The target is a DUF393 domain-containing protein from Gammaproteobacteria.

Target sequence: MDKKKLFYDGACPLCNAEVSQLKKHADDNLEFINVHDMCVAESQIKALLRELHYENANGDVLKGLDANVAAWQHTRWGILWEWLRWPVIKPVADSIYNAWADRRFKRLYPDR

Starting antibody Fv, with VH and VL each numbered sequentially: VH: EVQLVESGGGLVQPKGSLKLSCAASGFTLTLLWQNWVRQAPGKGLEWVARILNKDDDYVTYYADSVKDRFTISRDDSQSMLYLQMNNLKTEDTAMYYCVRDDSEYWGQGTSVTVSS VL: DIQMTQSPASLSASVGETVTITCRASGNVGIYVAWFQQKQGKSPQLLVYNANSLKDGVPSRFSGSGSGTQYSLKINSLQPEDFGSYYCQHIGDTPDTFGGGTKLEIK

Here is the predicted structure of the unmutated complex.
């Protein structure tokens, strides 16, 4: 069985702080992949750096806050994150996350 | 463990056709671009074709030497990569490898010989 | 399109020597260069990615360097298992090209 994979920005301080907590508390079924260690084309690196990516065992890819919530399901605190996927809340939470992620990407990688 | 296994090679006459397959098992990433690379006997590596991922609409690219004769395709649900080769020429004789864009894993190759 | 010009085409060296293989790109390729080793009868294997990052499990005697258009693979203290062919490649959006290769032979 393939492990689930979380692709993260190893050069982003906030992202690394979150991943550090996930690494401490997640079960053994989650693999962490630093995007900066991948041997892929520049446009693929940019796409992976713009937002979080999570690939489940079937190869389906979740992005953004969906990926974040999926990663935290590997910890005992997963229930605390499920409220973000509630139908009334999900559109607002996604909008806030996506705005933050876009501004974060432009701040960290202005020449890209 | 990741394995890429090519199949479908063989001996074929000029102007013939052949379809190569590549099965991936183990660690698989559907977000990666996938390639075919070939190596003629005693020669260097030559990129042949590339197919992008679902987010990039599975766009394809080909080397000029094979354009309009070869067609790359992929099936993410079965972790398969294909290369349809038509109107084969003797200069297409080579070992054909499937390669993911991360280049970390190469298959063992499948041999194609085009000879009359 | 980016052309990769690799030199030398062949190289003879003794066990224990240090060798350097170079690769010149026809345009700026940044860090997006990889190096491969191919032993006779085998498929290529990745050694270095992103110009200077060593793949896990590759001995530390291998190192990559370079930027812009000039790139090098250095092998310190050659071992018997290091003999074979070496290739550089630009990992780009389209199209990818390989260098012509360097055959490293035991003296």

All structures and outcomes here are computed predictions rather than measurements, and real binding may differ.

## VH positions 26 and 102

What happens with VH G26K/D102G? The calculation favors it, and both edits enter the running best. In CDR-H1, VH Gly26 only grazes target Asp2, whereas the longer lysine rests against target Met1. In CDR-H3, VH Gly102 sheds a negative charge while staying at the fringe of target Cys39 and Val40. Either edit could explain the gain.

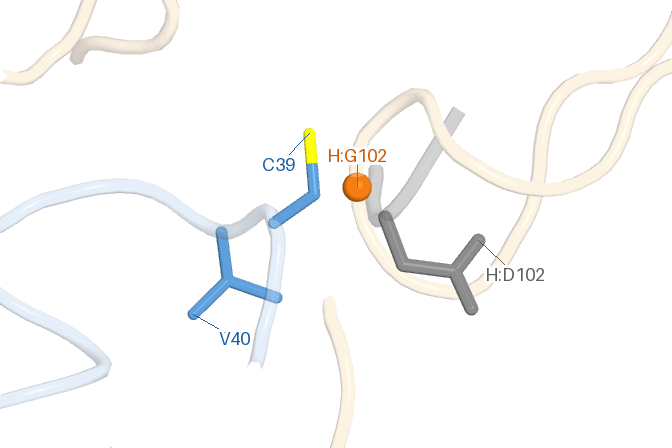
VH D102G near target Cys39 and Val40, with the old side chain gray, the new one orange and target residues blue. These views use one predicted model apiece and draw its polar contacts as dashes; the discussion ignores those that don't recur across predictions.

## VH 104 and VL 49

Does VH E104D with VL Y49R help? The calculation is indifferent, so neither edit is kept. Like the framework tyrosine it replaces, VL Arg49 lies against target Asp37 and Cys39, and it adds a hydrogen bond to the Asp37 backbone without evident benefit. Neither acid at VH 104 makes a lasting contact.

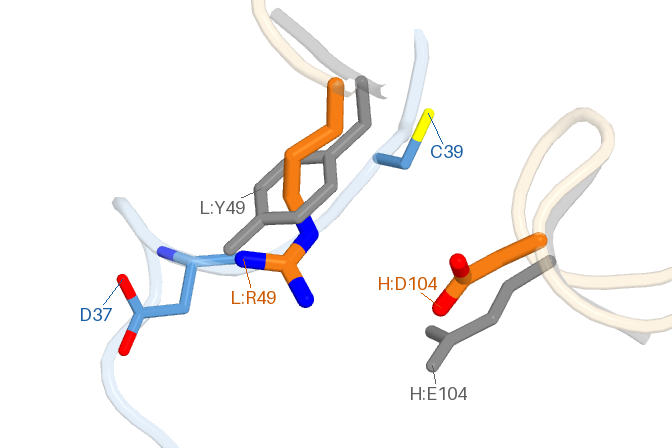
VL Y49R and VH E104D, shown with target Asp37 and Cys39.

## VH positions 31 and 53

How does VH L31I/N53F fare? It ties with the running best and is set aside. VH Leu31 nestles among target Phe7, Leu48, His53 and Val61, a largely hydrophobic patch. Isoleucine keeps these contacts except His53, while VH Phe53 in CDR-H2 reaches target Val61. The patch appears to accept another branched hydrocarbon.

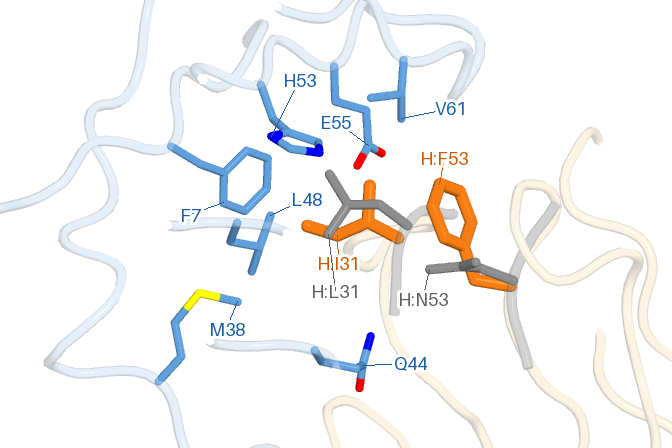
VH L31I/N53F among target residues including Phe7, Leu48, His53 and Val61.

## VH 27 and 32 with VL 92

What about VH F27E/L32F with VL G92A? This candidate is disfavored and dropped. VH Glu27 forms a salt bridge with target Lys5, VH Phe32 meets target Phe7 and Met38, and VL Ala92 stays peripheral. However, VH Leu29 loses target Lys5, and VL Asp93 loses its hydrogen bond to target Ser43. These indirect losses may outweigh the local gains.

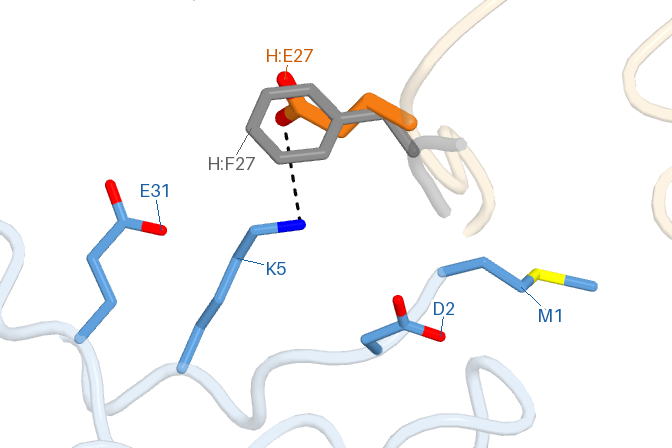
VH F27E beside target Met1, Asp2, Lys5 and Glu31.

## VH 31 and VL 93

What follows from VH L31D with VL D93F? The calculation strongly disfavors the pair and cannot place the antibody reliably. Aspartate would bring a charge into the hydrophobic patch that VH Leu31 occupies, and phenylalanine cannot reproduce the side-chain hydrogen bond from VL Asp93 to target Ser43. Both are plausible costs.

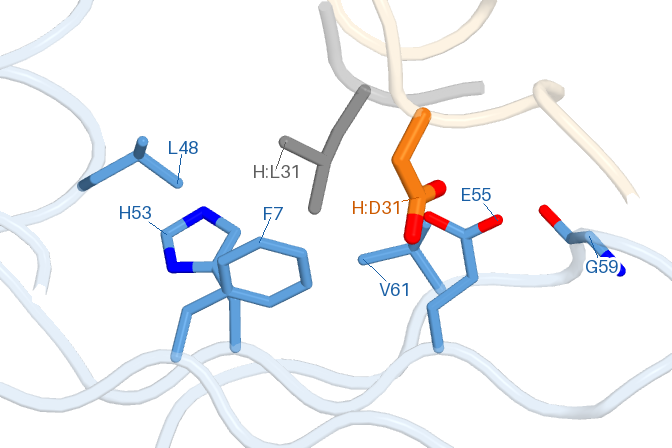
VH L31D laid onto the earlier design's pose, near target Phe7, Leu48, His53 and Val61.

## VH 31 with VL 49 and 91

How does VH L31N do alongside VL Y49R/I91M? The combination is disfavored. VH Asn31 retains target Val61 and the backbone hydrogen bond to Gln44, but gives up Phe7, Leu48 and His53. The bond from VL Asp93 to target Ser43 also disappears. VL Arg49 and Met91 gain hydrogen bonds to the backbone of target Asp37 and Glu42, respectively, apparently too little to compensate.

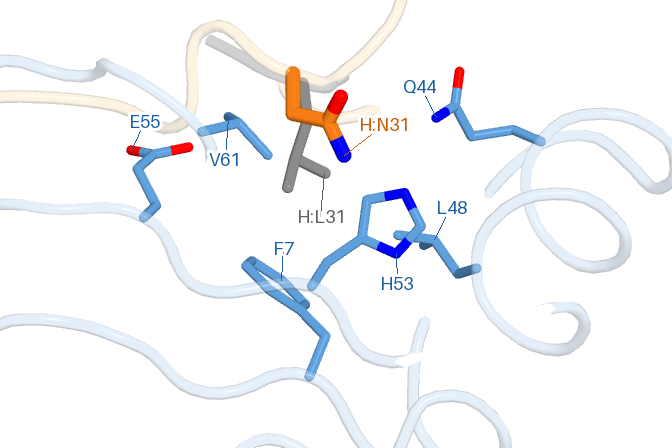
VH L31N with target Phe7, Gln44, Leu48, His53 and Val61.

## VH positions 26 and 29

Does VH K26L/L29R change the picture? The calculation has no real preference, and the running best stays. VH Leu26 loosens the contact with target Met1, while VH Arg29 trades contact with target Phe7 for a salt bridge to target Glu31. Gains and losses may cancel.

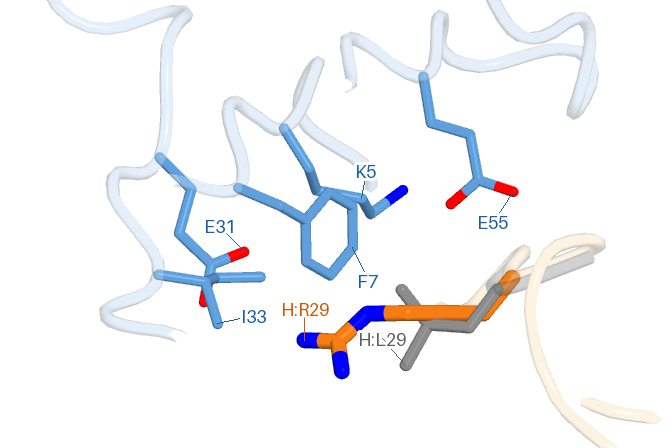
VH L29R near target Lys5, Phe7 and Glu31.

## VH 28 and VL 91

What does VH T28K with VL I91V do? It comes out level and is not adopted. VH Lys28, like the threonine, only skims the target. In CDR-L3, VL Val91 keeps isoleucine's contact with target Val40 and adds Cys39, suggesting that a smaller hydrophobic side chain also fits.

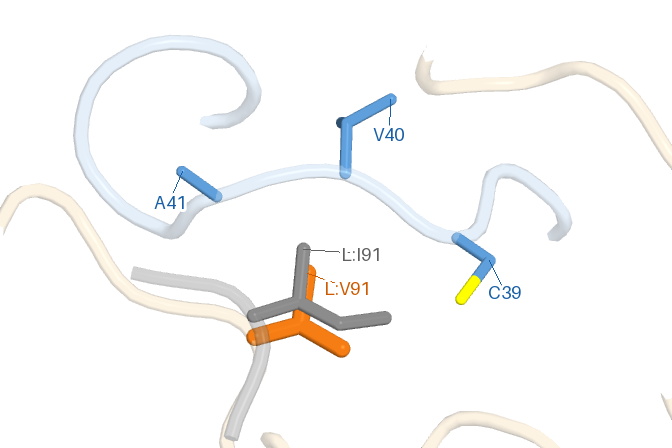
VL I91V beside target Cys39, Val40 and Ala41.

## VH 30 and VL 32

Where does VH T30M with VL Y32F land? It is neither favored nor disfavored, so nothing carries forward. VH Met30 loses threonine's hydrogen bond to the target Gly59 backbone, but still touches that residue and keeps its own backbone bond to target Glu55. VL Phe32 retains target Glu42 and adds Ala41. Neither hydroxyl looks essential.

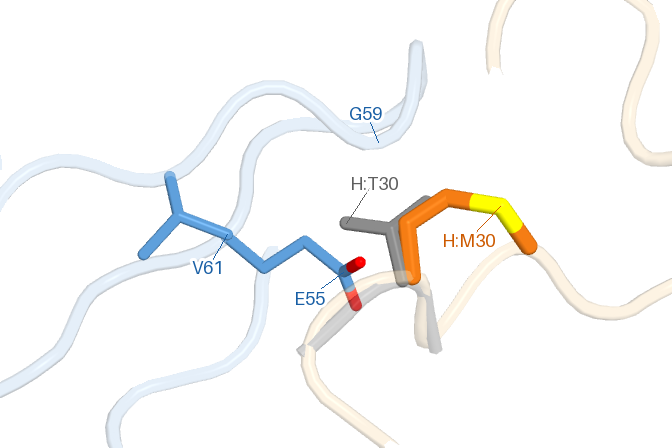
VH T30M with target Glu55, Gly59 and Val61.

## VH positions 28 and 31

How is VH T28N/L31H received? It is heavily disfavored by the calculation, with no dependable pose to inspect. VH Thr28 has only glancing contacts in the running best, so suspicion falls on replacing the closely surrounded VH Leu31 with a polar ring. The paired edits leave that unproven.

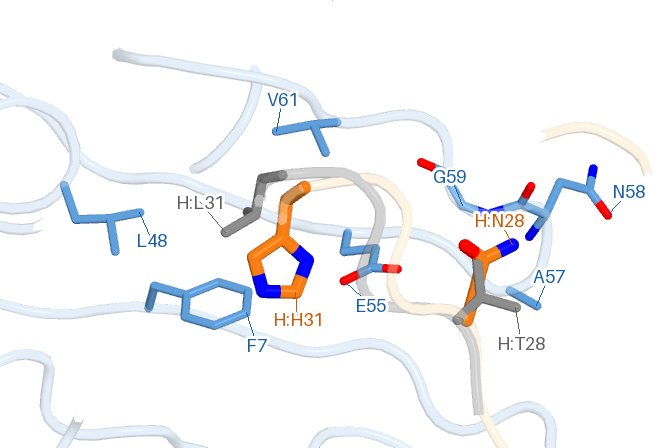
VH T28N/L31H with target residues including Phe7, Leu48, Glu55 and Val61.

## VH positions 26 and 30

What comes of VH K26F/T30K? The result is a draw, leaving the running best in place. VH Phe26 leans on target Met1 as lysine does, hinting that charge is unnecessary there. VH Lys30 behaves like the earlier methionine, keeping the backbone bond to target Glu55 while losing the hydrogen bond to Gly59.

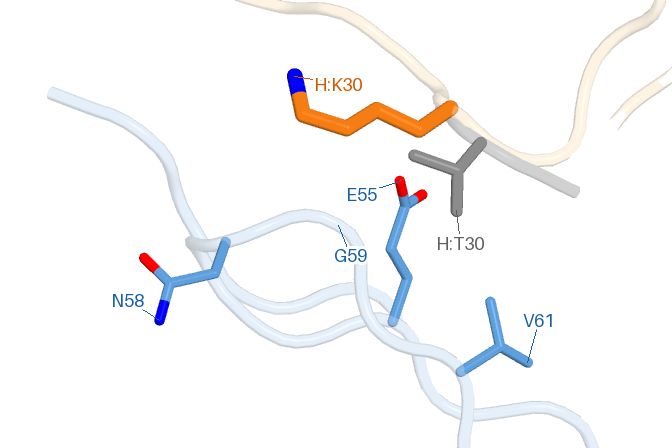
VH T30K near target Glu55, Asn58, Gly59 and Val61.

## VH positions 32 and 55

Is VH L32Q/D55S an improvement? No, the calculation disfavors it by a wide margin. VH Ser55 cannot maintain aspartate's salt bridge to target Lys63, and VH Gln32 loses leucine's light contacts with target Met38, Val40 and Gln44. The missing charge pair is a likely cause, though the extra polarity at VH 32 could contribute.

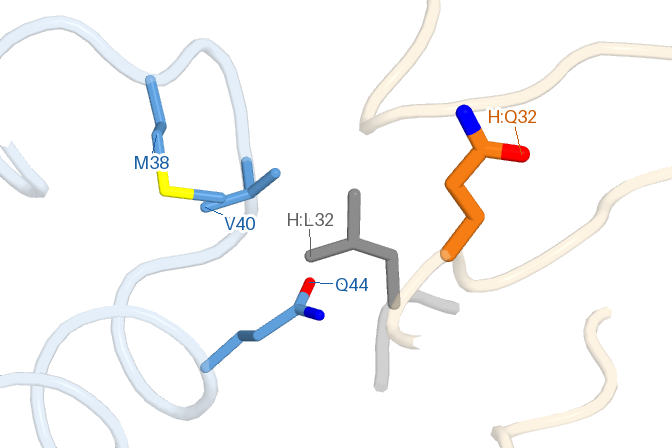
VH L32Q beside target Met38, Val40 and Gln44.

## VH positions 27 and 29

What about VH F27L/L29K? This candidate is favored and becomes the running best. VH Leu27 eases away from target Lys5. Where VH Leu29 sits against target Lys5 and Phe7, lysine instead forms a salt bridge with Asp2, lies along Asn58 and its neighbors Ala57 and Gly59, and bonds through its backbone to Glu55. VH Ser103 also gains a backbone hydrogen bond with target Cys39. Together, the edits may let CDR-H1 settle more snugly.

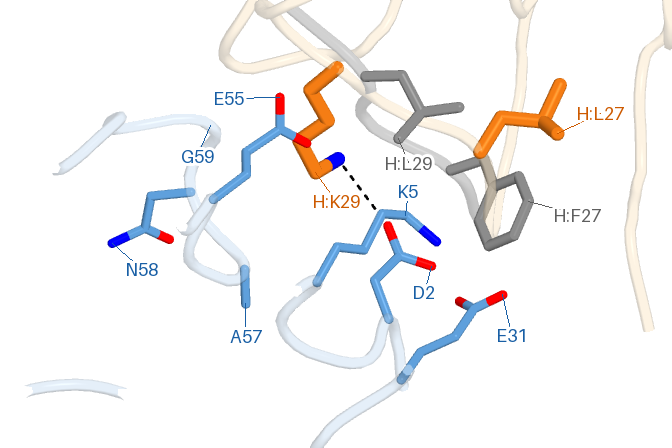
VH F27L/L29K with target Asp2, Lys5, Glu55 and Ala57 through Gly59.

## VH 30 and 103 with VL 49

How does VH T30P/S103Y with VL Y49A compare? It is strongly disfavored. VH Pro30, lacking both an amide hydrogen and a hydroxyl, loses the hydrogen bonds to target Glu55 and Gly59, and neighboring VH Leu31 loses target His53. VL Ala49 gives up tyrosine's contact and hydrogen bond with target Asp37. VH Tyr103 preserves the backbone bond to target Cys39, making the other edits likelier causes.

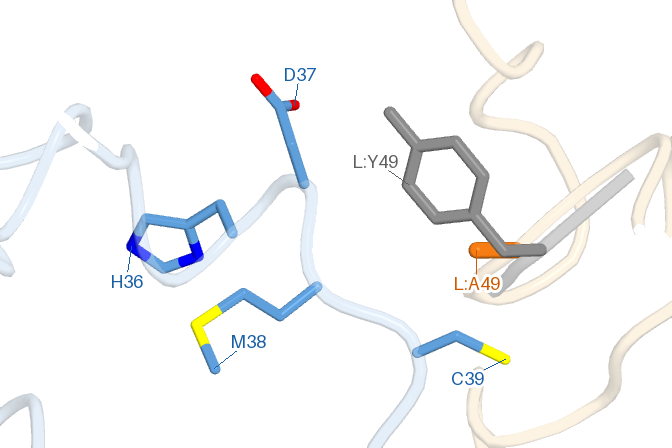
VL Y49A beside target His36 through Cys39.

## VH 33 with VL 29 and 95

Does VH W33Y with VL V29A/P95T make a difference? The calculation rates it about even, and it is not retained. VH Trp33 contacts target Ala41 and Gln44, while tyrosine contacts Val40 and Ala41 and hydrogen-bonds to the latter's backbone. Neither VL position engages the target consistently, before or after.

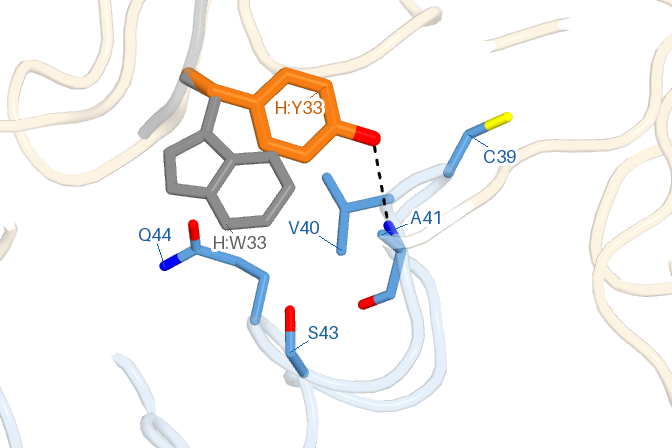
VH W33Y among target Val40, Ala41 and Gln44.

## VH 53 and VL 93

What happens with VH N53D and VL D93S? The pair is sharply disfavored, and no trustworthy complex emerges. The VH edit introduces a negative charge near target Gln44, while the shorter VL serine might miss aspartate's hydrogen bond to target Ser43. Without a pose, both explanations remain tentative.

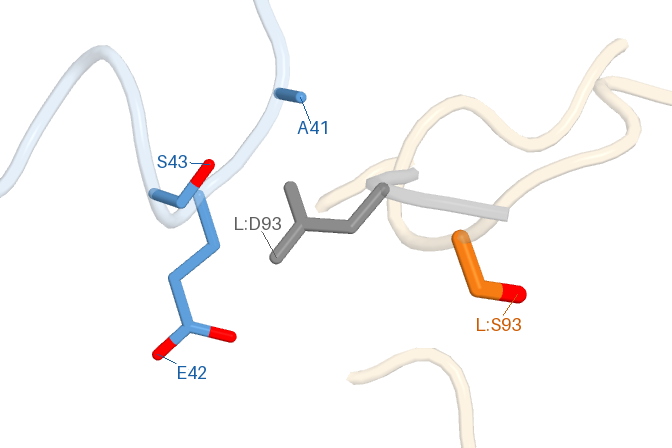
VL D93S laid onto the earlier design's pose, beside target Ala41, Glu42 and Ser43.

## VH positions 33 and 104

How does VH W33Y/E104A fare? It roughly matches the running best, which stays. Here VH Tyr33 leaves target Ala41 but remains against Gln44, with a backbone hydrogen bond to it. VH Ala104, like the glutamate, merely brushes target Cys39.

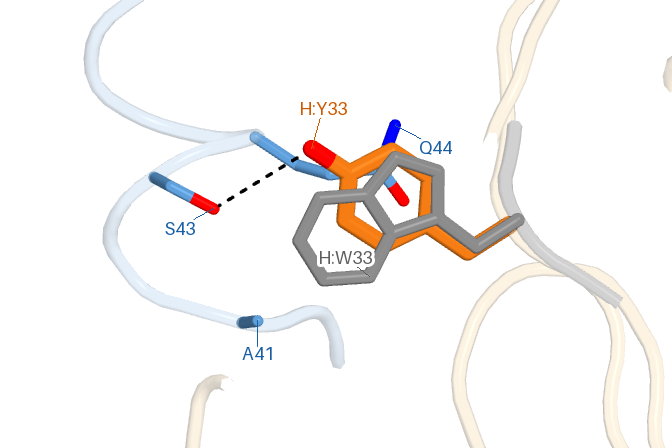
VH W33Y with target Ala41, Ser43 and Gln44.

## VH 33 and 104 with VL 95

And VH W33Y/E104A together with VL P95T? The calculation favors this combination, and all three edits are kept. VH Tyr33 again trades target Ala41 for a backbone bond to Gln44, and now also hydrogen-bonds to target Ser43. VL Asp93 gains a bond to the target Glu42 backbone, while VH Ala104 stays marginal.

Only VL P95T separates this candidate from the previous one, yet it has no stable target contact. Removing proline may let CDR-L3 adjust, but any benefit seems to depend on context, since the earlier candidate containing VL P95T only ties.

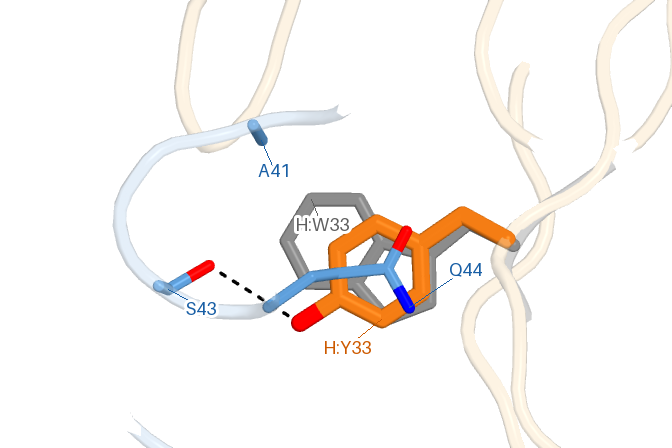
VH W33Y beside target Ala41, Ser43 and Gln44.

## What this target wants

The overall best carries VH G26K/F27L/L29K/W33Y/D102G/E104A and VL P95T. The calculation strongly favors it over the start and predicts its interface with confidence.

Final sequence: VH: EVQLVESGGGLVQPKGSLKLSCAASKLTKTLLYQNWVRQAPGKGLEWVARILNKDDDYVTYYADSVKDRFTISRDDSQSMLYLQMNNLKTEDTAMYYCVRDGSAYWGQGTSVTVSS VL: DIQMTQSPASLSASVGETVTITCRASGNVGIYVAWFQQKQGKSPQLLVYNANSLKDGVPSRFSGSGSGTQYSLKINSLQPEDFGSYYCQHIGDTTDTFGGGTKLEIK

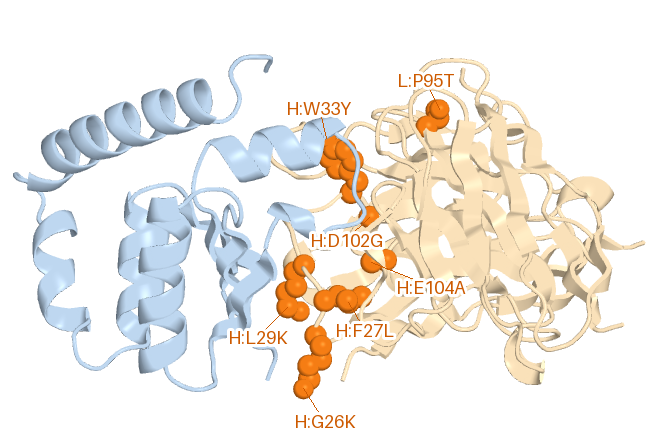
The whole final complex, with the target pale blue, the binder pale orange and side chains that differ from the start as orange spheres.

The predictions favor an interface built around CDR-H1. VH 31 suits leucine or isoleucine against target Phe7, Leu48 and Val61. VH 30 accepts varied side chains that preserve its backbone bond to target Glu55. Charge pairs flank this center, with VH Lys29 meeting target Asp2 and VH Asp55 meeting target Lys63.

Along target Asp37 to Gln44, the favored design mixes close packing with hydrogen bonds. It uses an aromatic residue at VH 33, tyrosine at VL 49 (arginine is also tolerated), a branched hydrophobic residue at VL 91 and aspartate at VL 93.

The predictions argue against polar or charged residues at VH 31, proline at VH 30, alanine at VL 49, and replacing VH Leu32, VH Asp55 or VL Asp93, although each warning comes from combined edits. A new contact is not enough to expect tighter binding, especially if it displaces existing ones.